# A nanobody against an Enterococcus VRR-NUC domain-containing protein

Target sequence: MILEKDVESYFKKQIEKKGAWCPKWESPGTRGVPDRLVFLPEGRITVVEMKRPKGGVVSKSQKKIAEKLRDLGHSVWHCYSKEEADWLINTFEEMGWLQ

Starting nanobody (VHH): DVQLQESGGGSVQAGGSLTLSCTASGLIFDYFAVGWYRQAPGKERELIATISDLGDAAYKDSVQGRFIITRDNTGDNTKSTVTLQMNRLKPEDTAVYYCNTVSRRSGGETWGQGTRVTVSS

This is the structural model for those sequences.
């Protein structure tokens, strides 16, 4: 069984190999923050929310936080599998965001 | 599983506009990030724009400010469409345009058949 933490660990490992820093985002007192901050080369920051491959859903509080981030010009990405992690990382590479 | 269909391609003079659509059928589309790629004759397929499942967009420098990717996830969004508005088109934008996502059911990439865009000088 693949758990959300397995997808999260995979994403962190793979993107940090490509020059990013992917720390856990902890925000006591604020519900629904994404799981990971992603610091990319040249001062770029994005965020990724990890979901379990089966039964994972985006909660109402997570949608509200994502809307706040979007209003400030930040994208939130969702990642449900190792395959989506690979797709996202390739996307960031293709956009020139990774070294 | 998810199937993708592009539409809206055609011929246009430089400076013109076209709107492409990527429509998903099958499983829930509104939870998938979608990429638009293009492949010019004799070149590798390249990603030009992407949109998150929540509607957040990113662009290659070559199309930034000219292309706008959006998605309609409002209402009953068990099925959605991703749109690529292409403005101030240049001859170098001539390509076959593909949309792409990762299928959560199969775990593999899913591509549309492509739609051809030709921009004349």
């Amino acid at each position: 069984m693949i758990l959300e933490k397995d997808v999260e660990s995979y994403f962190k490992k793979q993107i940090e190999k490509k020059g990013a820093w992917c720390p856990k985002w902890e925000s006591p007192g604020t519900r629904g923050v994404p799981d990971r901050l992603v610091f990319l080369p040249e001062g770029r920051i994005t965020v990724v929310e990890m979901k379990r491959p089966k039964g994972g859903v985006v909660s109402k509080s997570q949608k509200k936080i994502a809307e706040k981030l979007r209003d400030l010009g930040h994208s939130v990405w969702h990642c449900y599998s190792k395959e989506e992690a690979d797709w996202l990382i390739n996307t960031f590479e293709e956009m020139g965001w990774l070294q | 599983d998810v199937q993708l269909q592009e539409s809206g391609g055609g011929s246009v003079q430089a400076g013109g506009s076209l709107t492409l659509s990527c429509t998903a059928s099958g499983l829930i589309f509104d939870y998938f990030a979608v990429g638009w790629y293009r492949q010019a004759p004799g070149k590798e397929r390249e990603l030009i724009a992407t949109i998150s499942d929540l509607g957040d967009a990113a662009y290659k420098d070559s199309v930034q400010g000219r292309f706008i990717i959006t998605r309609d996830n409002t209402g009953d969004n068990t099925k959605s469409t991703v749109t690529l508005q292409m403005n101030r088109l240049k001859p170098e934008d001539t390509a076959v345009y593909y949309c792409n996502t990762v299928s959560r059911r199969s775990g593999g990439e899913t591509w549309g058949q492509g739609t051809r865009v030709t921009v004349s000088s």

## The site

The target offered a largely hydrophobic patch formed by strand residue Trp77, helical residues Trp87, Leu88, Thr91, Phe92 and Met95, and loop residue Trp97. Its polar partners included Arg70, His78, Glu83, Glu84 and Glu94. The starting binder set CDR2 against the target's Arg70 and Ser75 to His78, CDR1 and CDR3 around Trp87, and its framework against Glu94 and Met95.

All structures and binding outcomes here came from evaluating computed interfaces, and none was measured. Numbering is sequential along each chain and follows no antibody scheme. Every change was made to the binder, and each design was compared with its parent, the best design up to that point.

## CDR1 and CDR3 beside the target's Tyr80 and Glu84

The first design, Y31I, replaced a CDR1 tyrosine that only grazed the target's Tyr80. Following this change, the binder was predicted to bind more tightly, and it became the parent. Ile31 made no lasting contact, but neighbouring Phe32 gained the target's Leu88, while binder Glu109 left Trp87. The benefit may have been indirect, through how the loop settled.

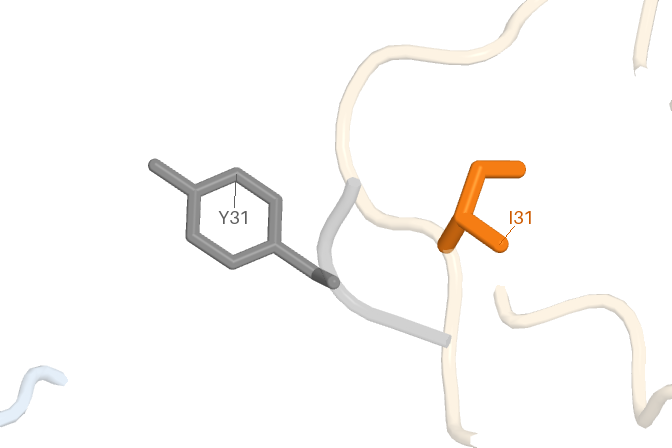
Y31I, with the old side chain gray and the new one orange; target residues, blue in other close-ups, are too distant to appear. Here and below, any dashes link polar atoms that lie close in one sampled model; the text counts only contacts that most of the models share.

F32R and R104Y replaced a phenylalanine lying against the target's Glu84, Trp87 and Leu88, and an arginine that touched Tyr80 and paired with Glu84. The design was classed as neutral for predicted affinity and was not kept. Arg32 now touched the target's Tyr80 and paired with Glu84, while Tyr104 had no steady partner. One salt bridge plausibly stood in for the other.

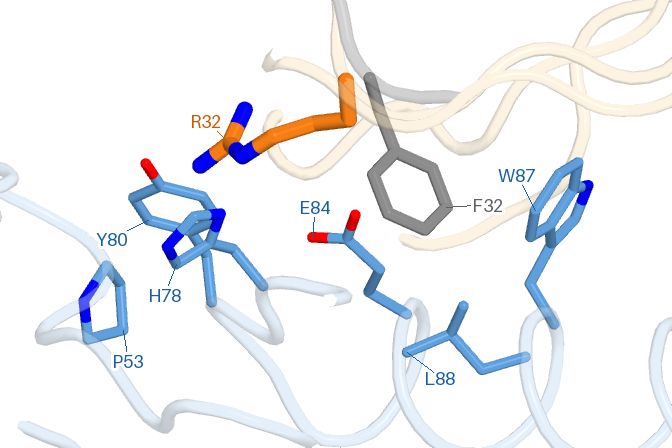
F32R beside the target's Tyr80, Glu84, Trp87 and Leu88.

F32K and V102Y altered two residues that both rested on the target's Glu84 and Trp87, with Phe32 also reaching Leu88. When they were introduced, the computed verdict was severe impairment. The binder could not be placed reliably, so contacts cannot explain the loss or assign it to either change.

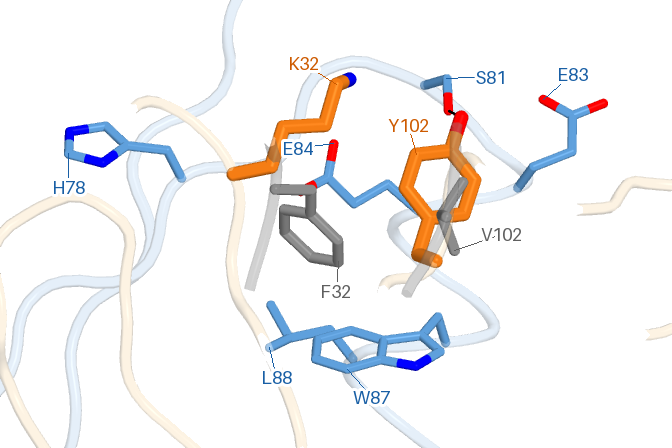
V102Y and F32K near the target's Glu83, Glu84 and Trp87.

## CDR2 and the target's Arg70 to His78

D56L and R104L removed two charges: an aspartate against the target's Arg70 and Ser75, and the arginine paired with Glu84. This variant was predicted to perform far worse than the parent. Its placement was uncertain, though leucines would be expected to suit those charged partners poorly.

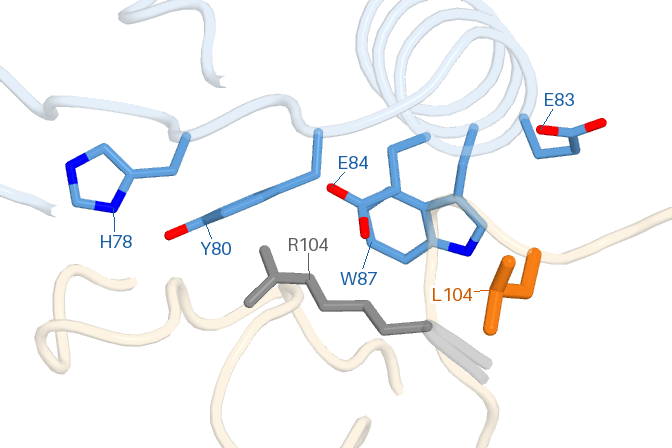
R104L, laid onto the parent's pose, near the target's Tyr80 and Glu84.

S52E and Y59W changed a serine against the target's Trp77 and a tyrosine that brushed Met95. Following these changes, modelled binding was weaker. Glu52 kept the target's Trp77 and hydrogen-bonded to the His78 backbone, while Trp59 stayed marginal. Other CDR2 contacts formed, but binder Asp53 lost its hydrogen bond to the target's His78, and packing on Leu88 and Thr91 was reduced. The rearrangement apparently cost more than it returned.

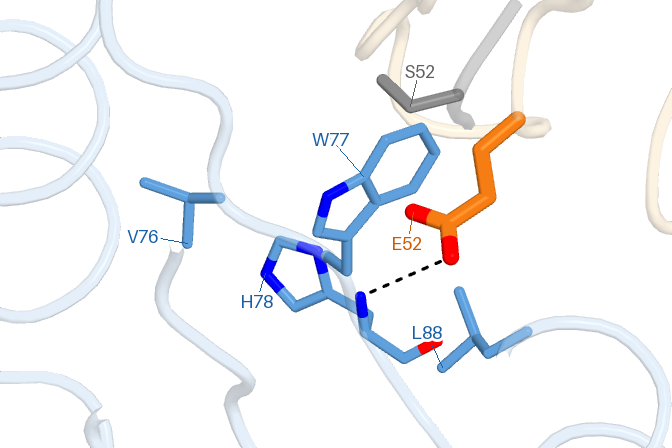
S52E beside the target's Val76, Trp77 and His78.

The next design combined G35D, L54S, D56K and T101F. Binder Gly35 and Thr101 had skimmed the target's Trp87, Leu54 had lain on Val76 and His78, and Asp56 on Arg70 and Ser75. The prediction classed it as strongly affinity-reducing, and no dependable pose emerged. Repulsion between Lys56 and the target's Arg70 is one possible cause among several.

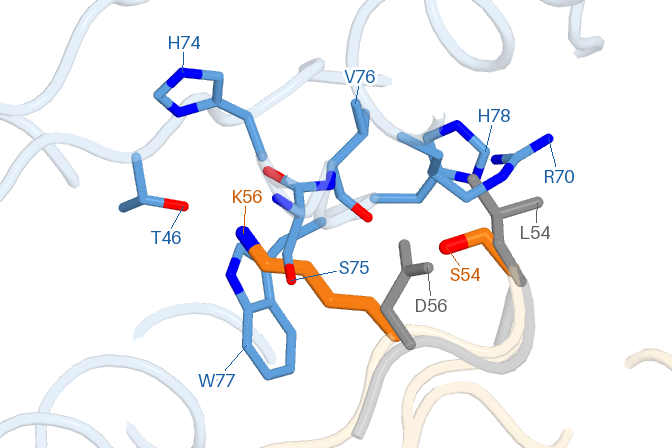
L54S and D56K, laid onto the parent's pose, near the target's Arg70, Ser75 and His78.

F32K, L54E, D56K and R104S changed the charge at positions 32 and 104, facing the target's Glu84, and at 54 and 56, facing His78 and Arg70. With all four introduced, the verdict for predicted binding was a large impairment. The complex could not be modelled with confidence. Reversing the charge beside the target's Arg70 was again a suspect, but was not isolated.

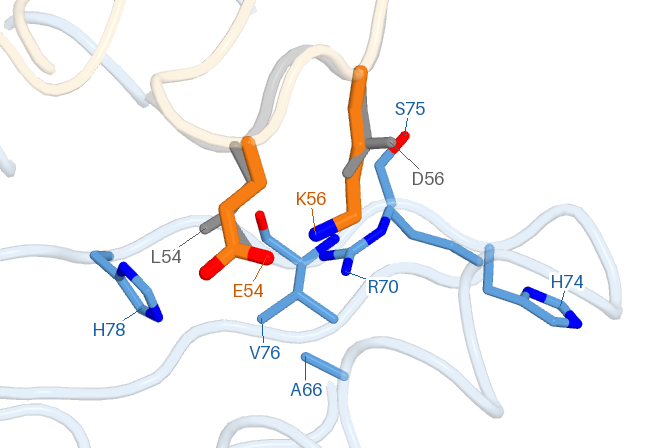
D56K and L54E, laid onto the parent's pose, near the target's Arg70 and His78.

L54E alone replaced the leucine on the target's Val76 and His78. In the model, it performed on par with the parent and was not kept. Glu54 still lay against the target's His78 and made a backbone hydrogen bond to Arg70, suggesting that this position did not require a hydrophobic side chain.

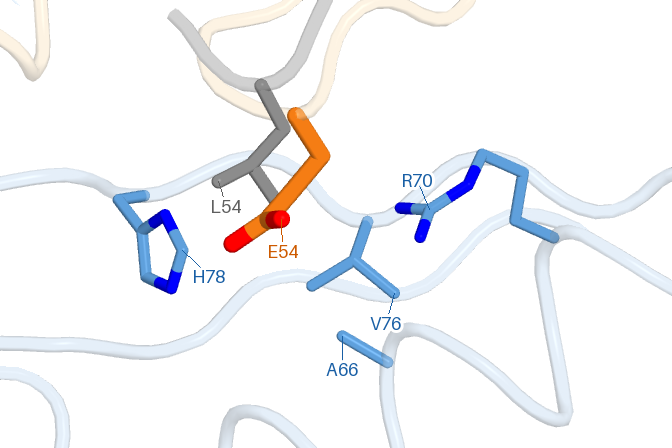
L54E with the target's Arg70, Val76 and His78.

L54P and D56L replaced that same leucine and the aspartate beside the target's Arg70 and Ser75. Following these changes, the binder was expected to bind far less tightly. No trustworthy pose was found. Proline may have constrained CDR2, although every design so far that had removed the acid at 56 had also fared badly.

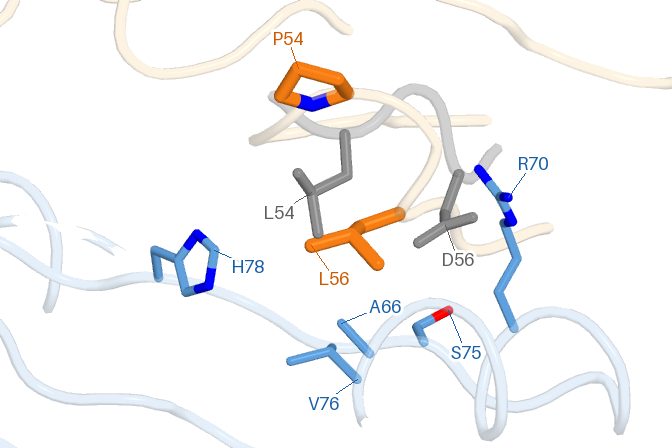
D56L and L54P near the target's Arg70, Ser75 and His78.

## The target's Trp77, Trp87 and their surroundings

F32V, A33W, V102M and G107R altered three residues resting on the target's Trp87 and a glycine just within reach of Glu83. The computed classification was affinity-reducing. Trp33 spread across the target's Trp77, Trp87 and Leu88, but Val32 nearly lost contact and Met102 held only Trp87. Despite a new salt bridge from binder Asp61 to the target's Arg44, several CDR2 contacts disappeared, so the losses probably outweighed the gains.

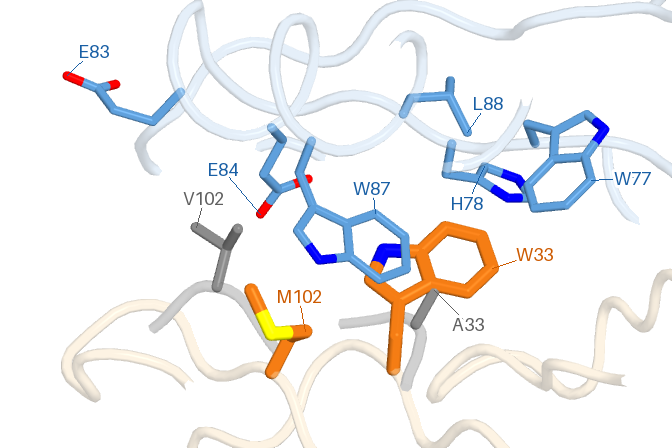
A33W and V102M among the target's Trp77, Glu84, Trp87 and Leu88.

F32I and D56E kept a hydrophobic residue where Phe32 met the target's Glu84, Trp87 and Leu88, and an acid where Asp56 met Arg70 and Ser75. The verdict for predicted binding was no appreciable change, and the parent stayed. Ile32 retained the target's Glu84 and Trp87, and Glu56 paired with Arg70 and hydrogen-bonded to the Val76 backbone, although binder Asp53 left His78. Preserving the chemistry likely made these changes tolerable.

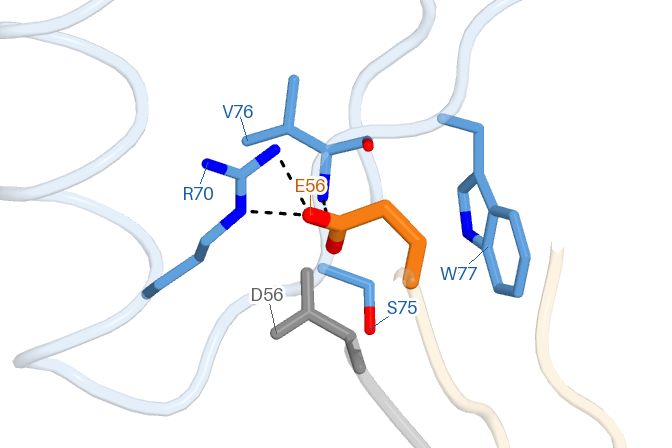
D56E beside the target's Arg70, Ser75, Val76 and Trp77.

F32W and G107A enlarged the ring on the target's Glu84, Trp87 and Leu88, and the glycine near Glu83. The variant was computed to perform far worse than the parent. Trp32 kept those partners and added a hydrogen bond to the target's Glu84, while Ala107 made no stable contact. The contacts do not explain so large a drop.

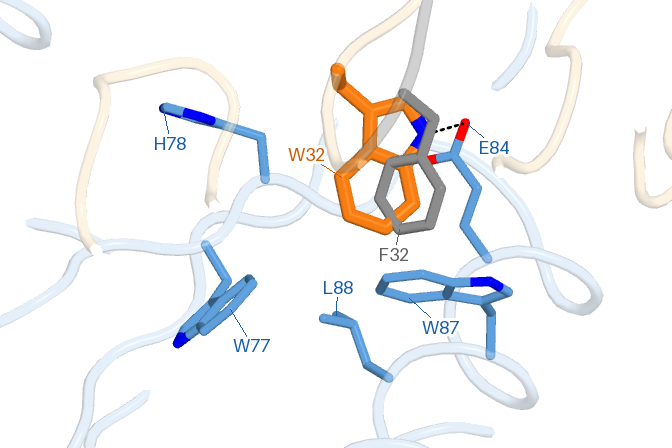
F32W with the target's Glu84, Trp87 and Leu88.

A57T and V102W replaced an alanine without a steady partner and the valine on the target's Glu84 and Trp87. Following these changes, predicted binding was tighter, and the design became the parent. Trp102 extended to the target's Glu83, Thr57 made a backbone hydrogen bond to Ser75, and framework Tyr37 bonded to Glu94, though some packing elsewhere was lost. The broad indole probably covered the helix better, but the two changes were not separated.

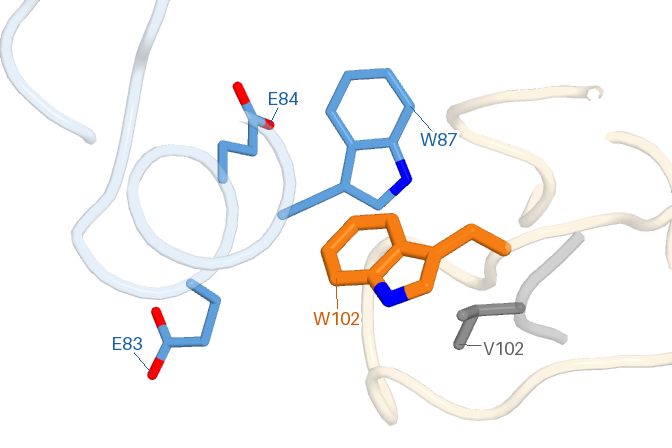
V102W against the target's Glu83, Glu84 and Trp87.

F32K and A33F moved the CDR1 ring along by one position. Phe32 had been touching the target's Glu84 and Trp87, and Ala33 only Trp87. The pair was classed as enhancing predicted affinity and was carried forward. Lys32 formed a salt bridge with the target's Glu84 and a hydrogen bond to the His78 backbone, while Phe33 covered Trp77, Trp87 and Leu88. Earlier Lys32 designs lacked this adjacent ring, which may have taken over the hydrophobic role, but they also carried other changes.

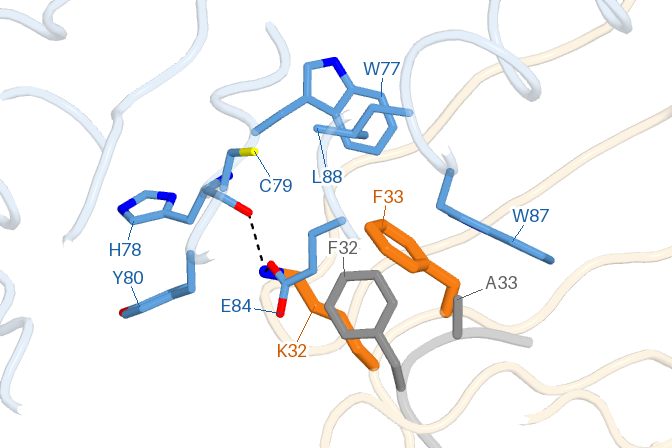
F32K and A33F among the target's Trp77, His78, Glu84 and Trp87.

## CDR2 from the target's His78 to Trp97

V34A and L54E changed a valine with no regular target contact and the leucine on the target's His78. With both introduced, the modelled verdict was essentially no change, and the parent was retained. Ala34 stayed off the interface, Glu54 hydrogen-bonded to the target's His78, and binder Phe33 lost Leu88, perhaps an even exchange.

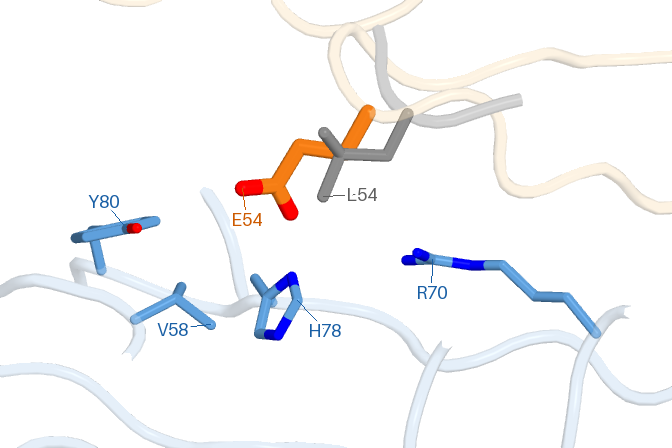
L54E near the target's Arg70, His78 and Tyr80.

L54E was then made alone in this parent, again replacing the leucine against the target's His78. Its predicted performance matched the parent's, and it was not adopted. Glu54 hydrogen-bonded to the target's His78 and formed a salt bridge with Arg70. Such bonds may only repay the cost of drawing a carboxylate out of water.

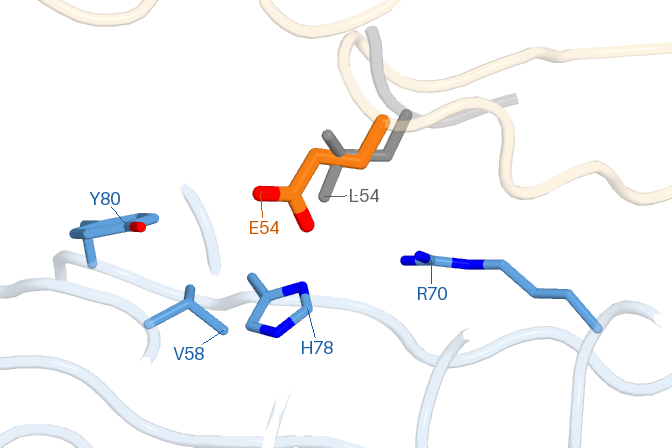
L54E with the target's Val58, Arg70, His78 and Tyr80.

V34A and L54E next came with A58M and G107S. Binder Ala58 had touched the target's Trp77, Met95 and Trp97, whereas Gly107 had no consistent partner. Following the four changes, the binder was predicted to bind more tightly, and it became the parent. Met58 kept the alanine's contacts and added the target's Trp87, Thr91 and Phe92. Ser107 met the target's Glu83, and Glu54 again engaged Arg70 and His78. Since V34A with L54E had been neutral, the gain likely came from methionine filling the hydrophobic patch, from Ser107, or from both.

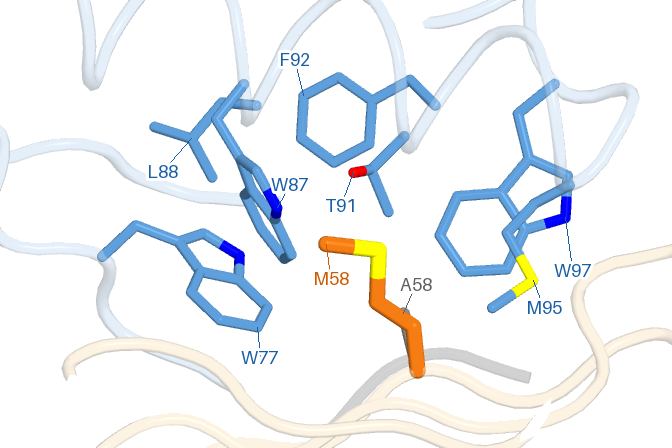
A58M among the target's Trp77, Trp87, Thr91, Phe92, Met95 and Trp97.

## CDR1 and CDR3 on the target's helix

K32L and F33V replaced the lysine bonded to the target's Glu84 and His78 backbone, and the ring on Trp77 and Trp87. The computed classification was strongly affinity-reducing. Leu32 merely touched the target's Glu84, Val33 reached only Trp87, and binder Thr50 and Met58 both lost that tryptophan. Losing polar bonds and aromatic packing together probably explains the drop.

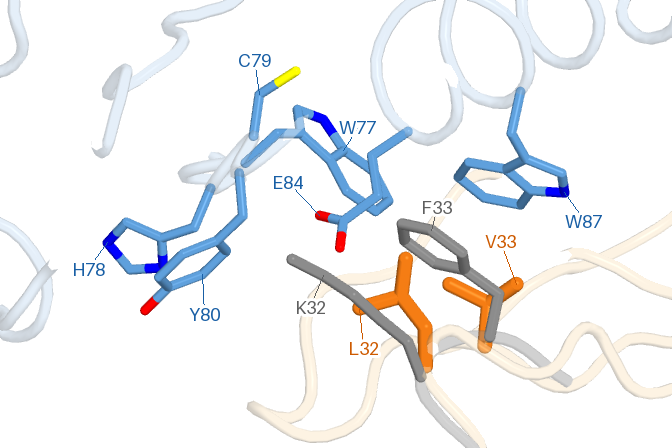
K32L and F33V near the target's Trp77, His78, Glu84 and Trp87.

W102Y put a smaller ring where tryptophan spanned the target's Glu83, Glu84 and Trp87. When it was introduced, the verdict for predicted binding was impairment. Tyr102 held only the target's Trp87. Binder Arg104 gained a salt bridge to Glu84, but Thr50 and Met58 lost the target's Trp87 and Ser107 lost Glu83. This isolated change suggests that the larger indole both covered the helix and helped seat other residues.

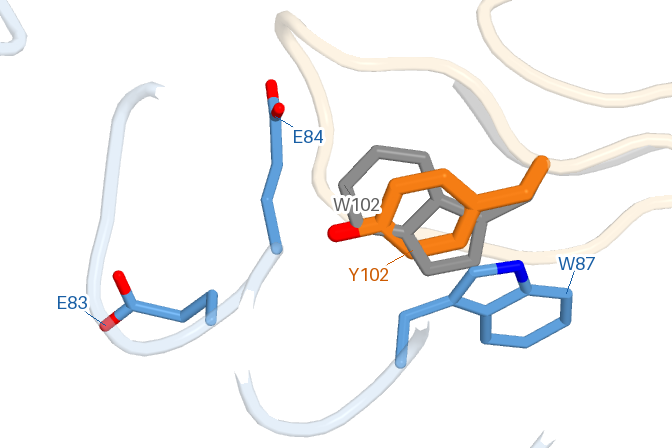
W102Y beside the target's Glu83, Glu84 and Trp87.

## The whole interface

The best design carried Y31I, F32K, A33F, V34A, L54E, A57T, A58M, V102W and G107S. Its predicted binding was far better than the starting nanobody's, and its interface was modelled with confidence.

Final sequence: DVQLQESGGGSVQAGGSLTLSCTASGLIFDIKFAGWYRQAPGKERELIATISDEGDTMYKDSVQGRFIITRDNTGDNTKSTVTLQMNRLKPEDTAVYYCNTWSRRSSGETWGQGTRVTVSS

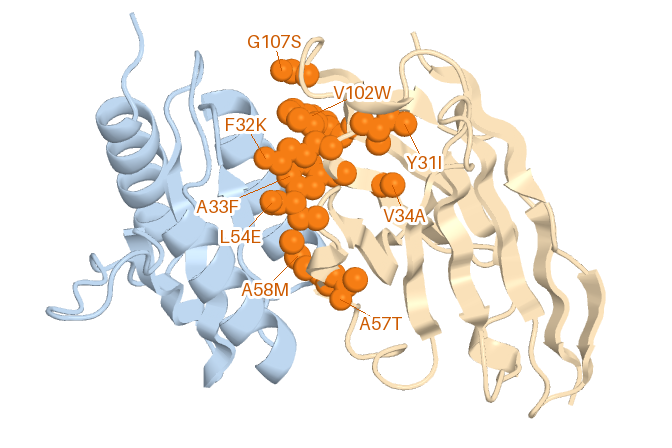
The final complex, with the target pale blue, the binder pale orange and side chains that differ from the start as orange spheres.

The predictions favored large hydrophobic side chains around the target's Trp77 and Trp87, supplied by binder Phe33, Met58 and Trp102. Only Trp102 was tested by itself, and it outperformed tyrosine. Around this core, they favored complementary charges: Lys32, accompanied by Phe33, facing the target's Glu84, and Asp or Glu at binder position 56 facing Arg70. Position 54 accepted leucine or glutamate equally. The framework added hydrogen bonds from Tyr37 and Lys60 to the target's Glu94, and a salt bridge from Asp61 to its Arg44.

The predictions disfavored leucine or lysine at binder position 56, F32W with G107A, and replacing Lys32 and Phe33 together with smaller aliphatic residues, although each warning rests on combined changes. Extra hydrogen bonds or salt bridges did not reliably improve computed binding. What the predictions favored most was broad coverage of the target's tryptophans, with an acid kept beside its Arg70 and a base beside its Glu84.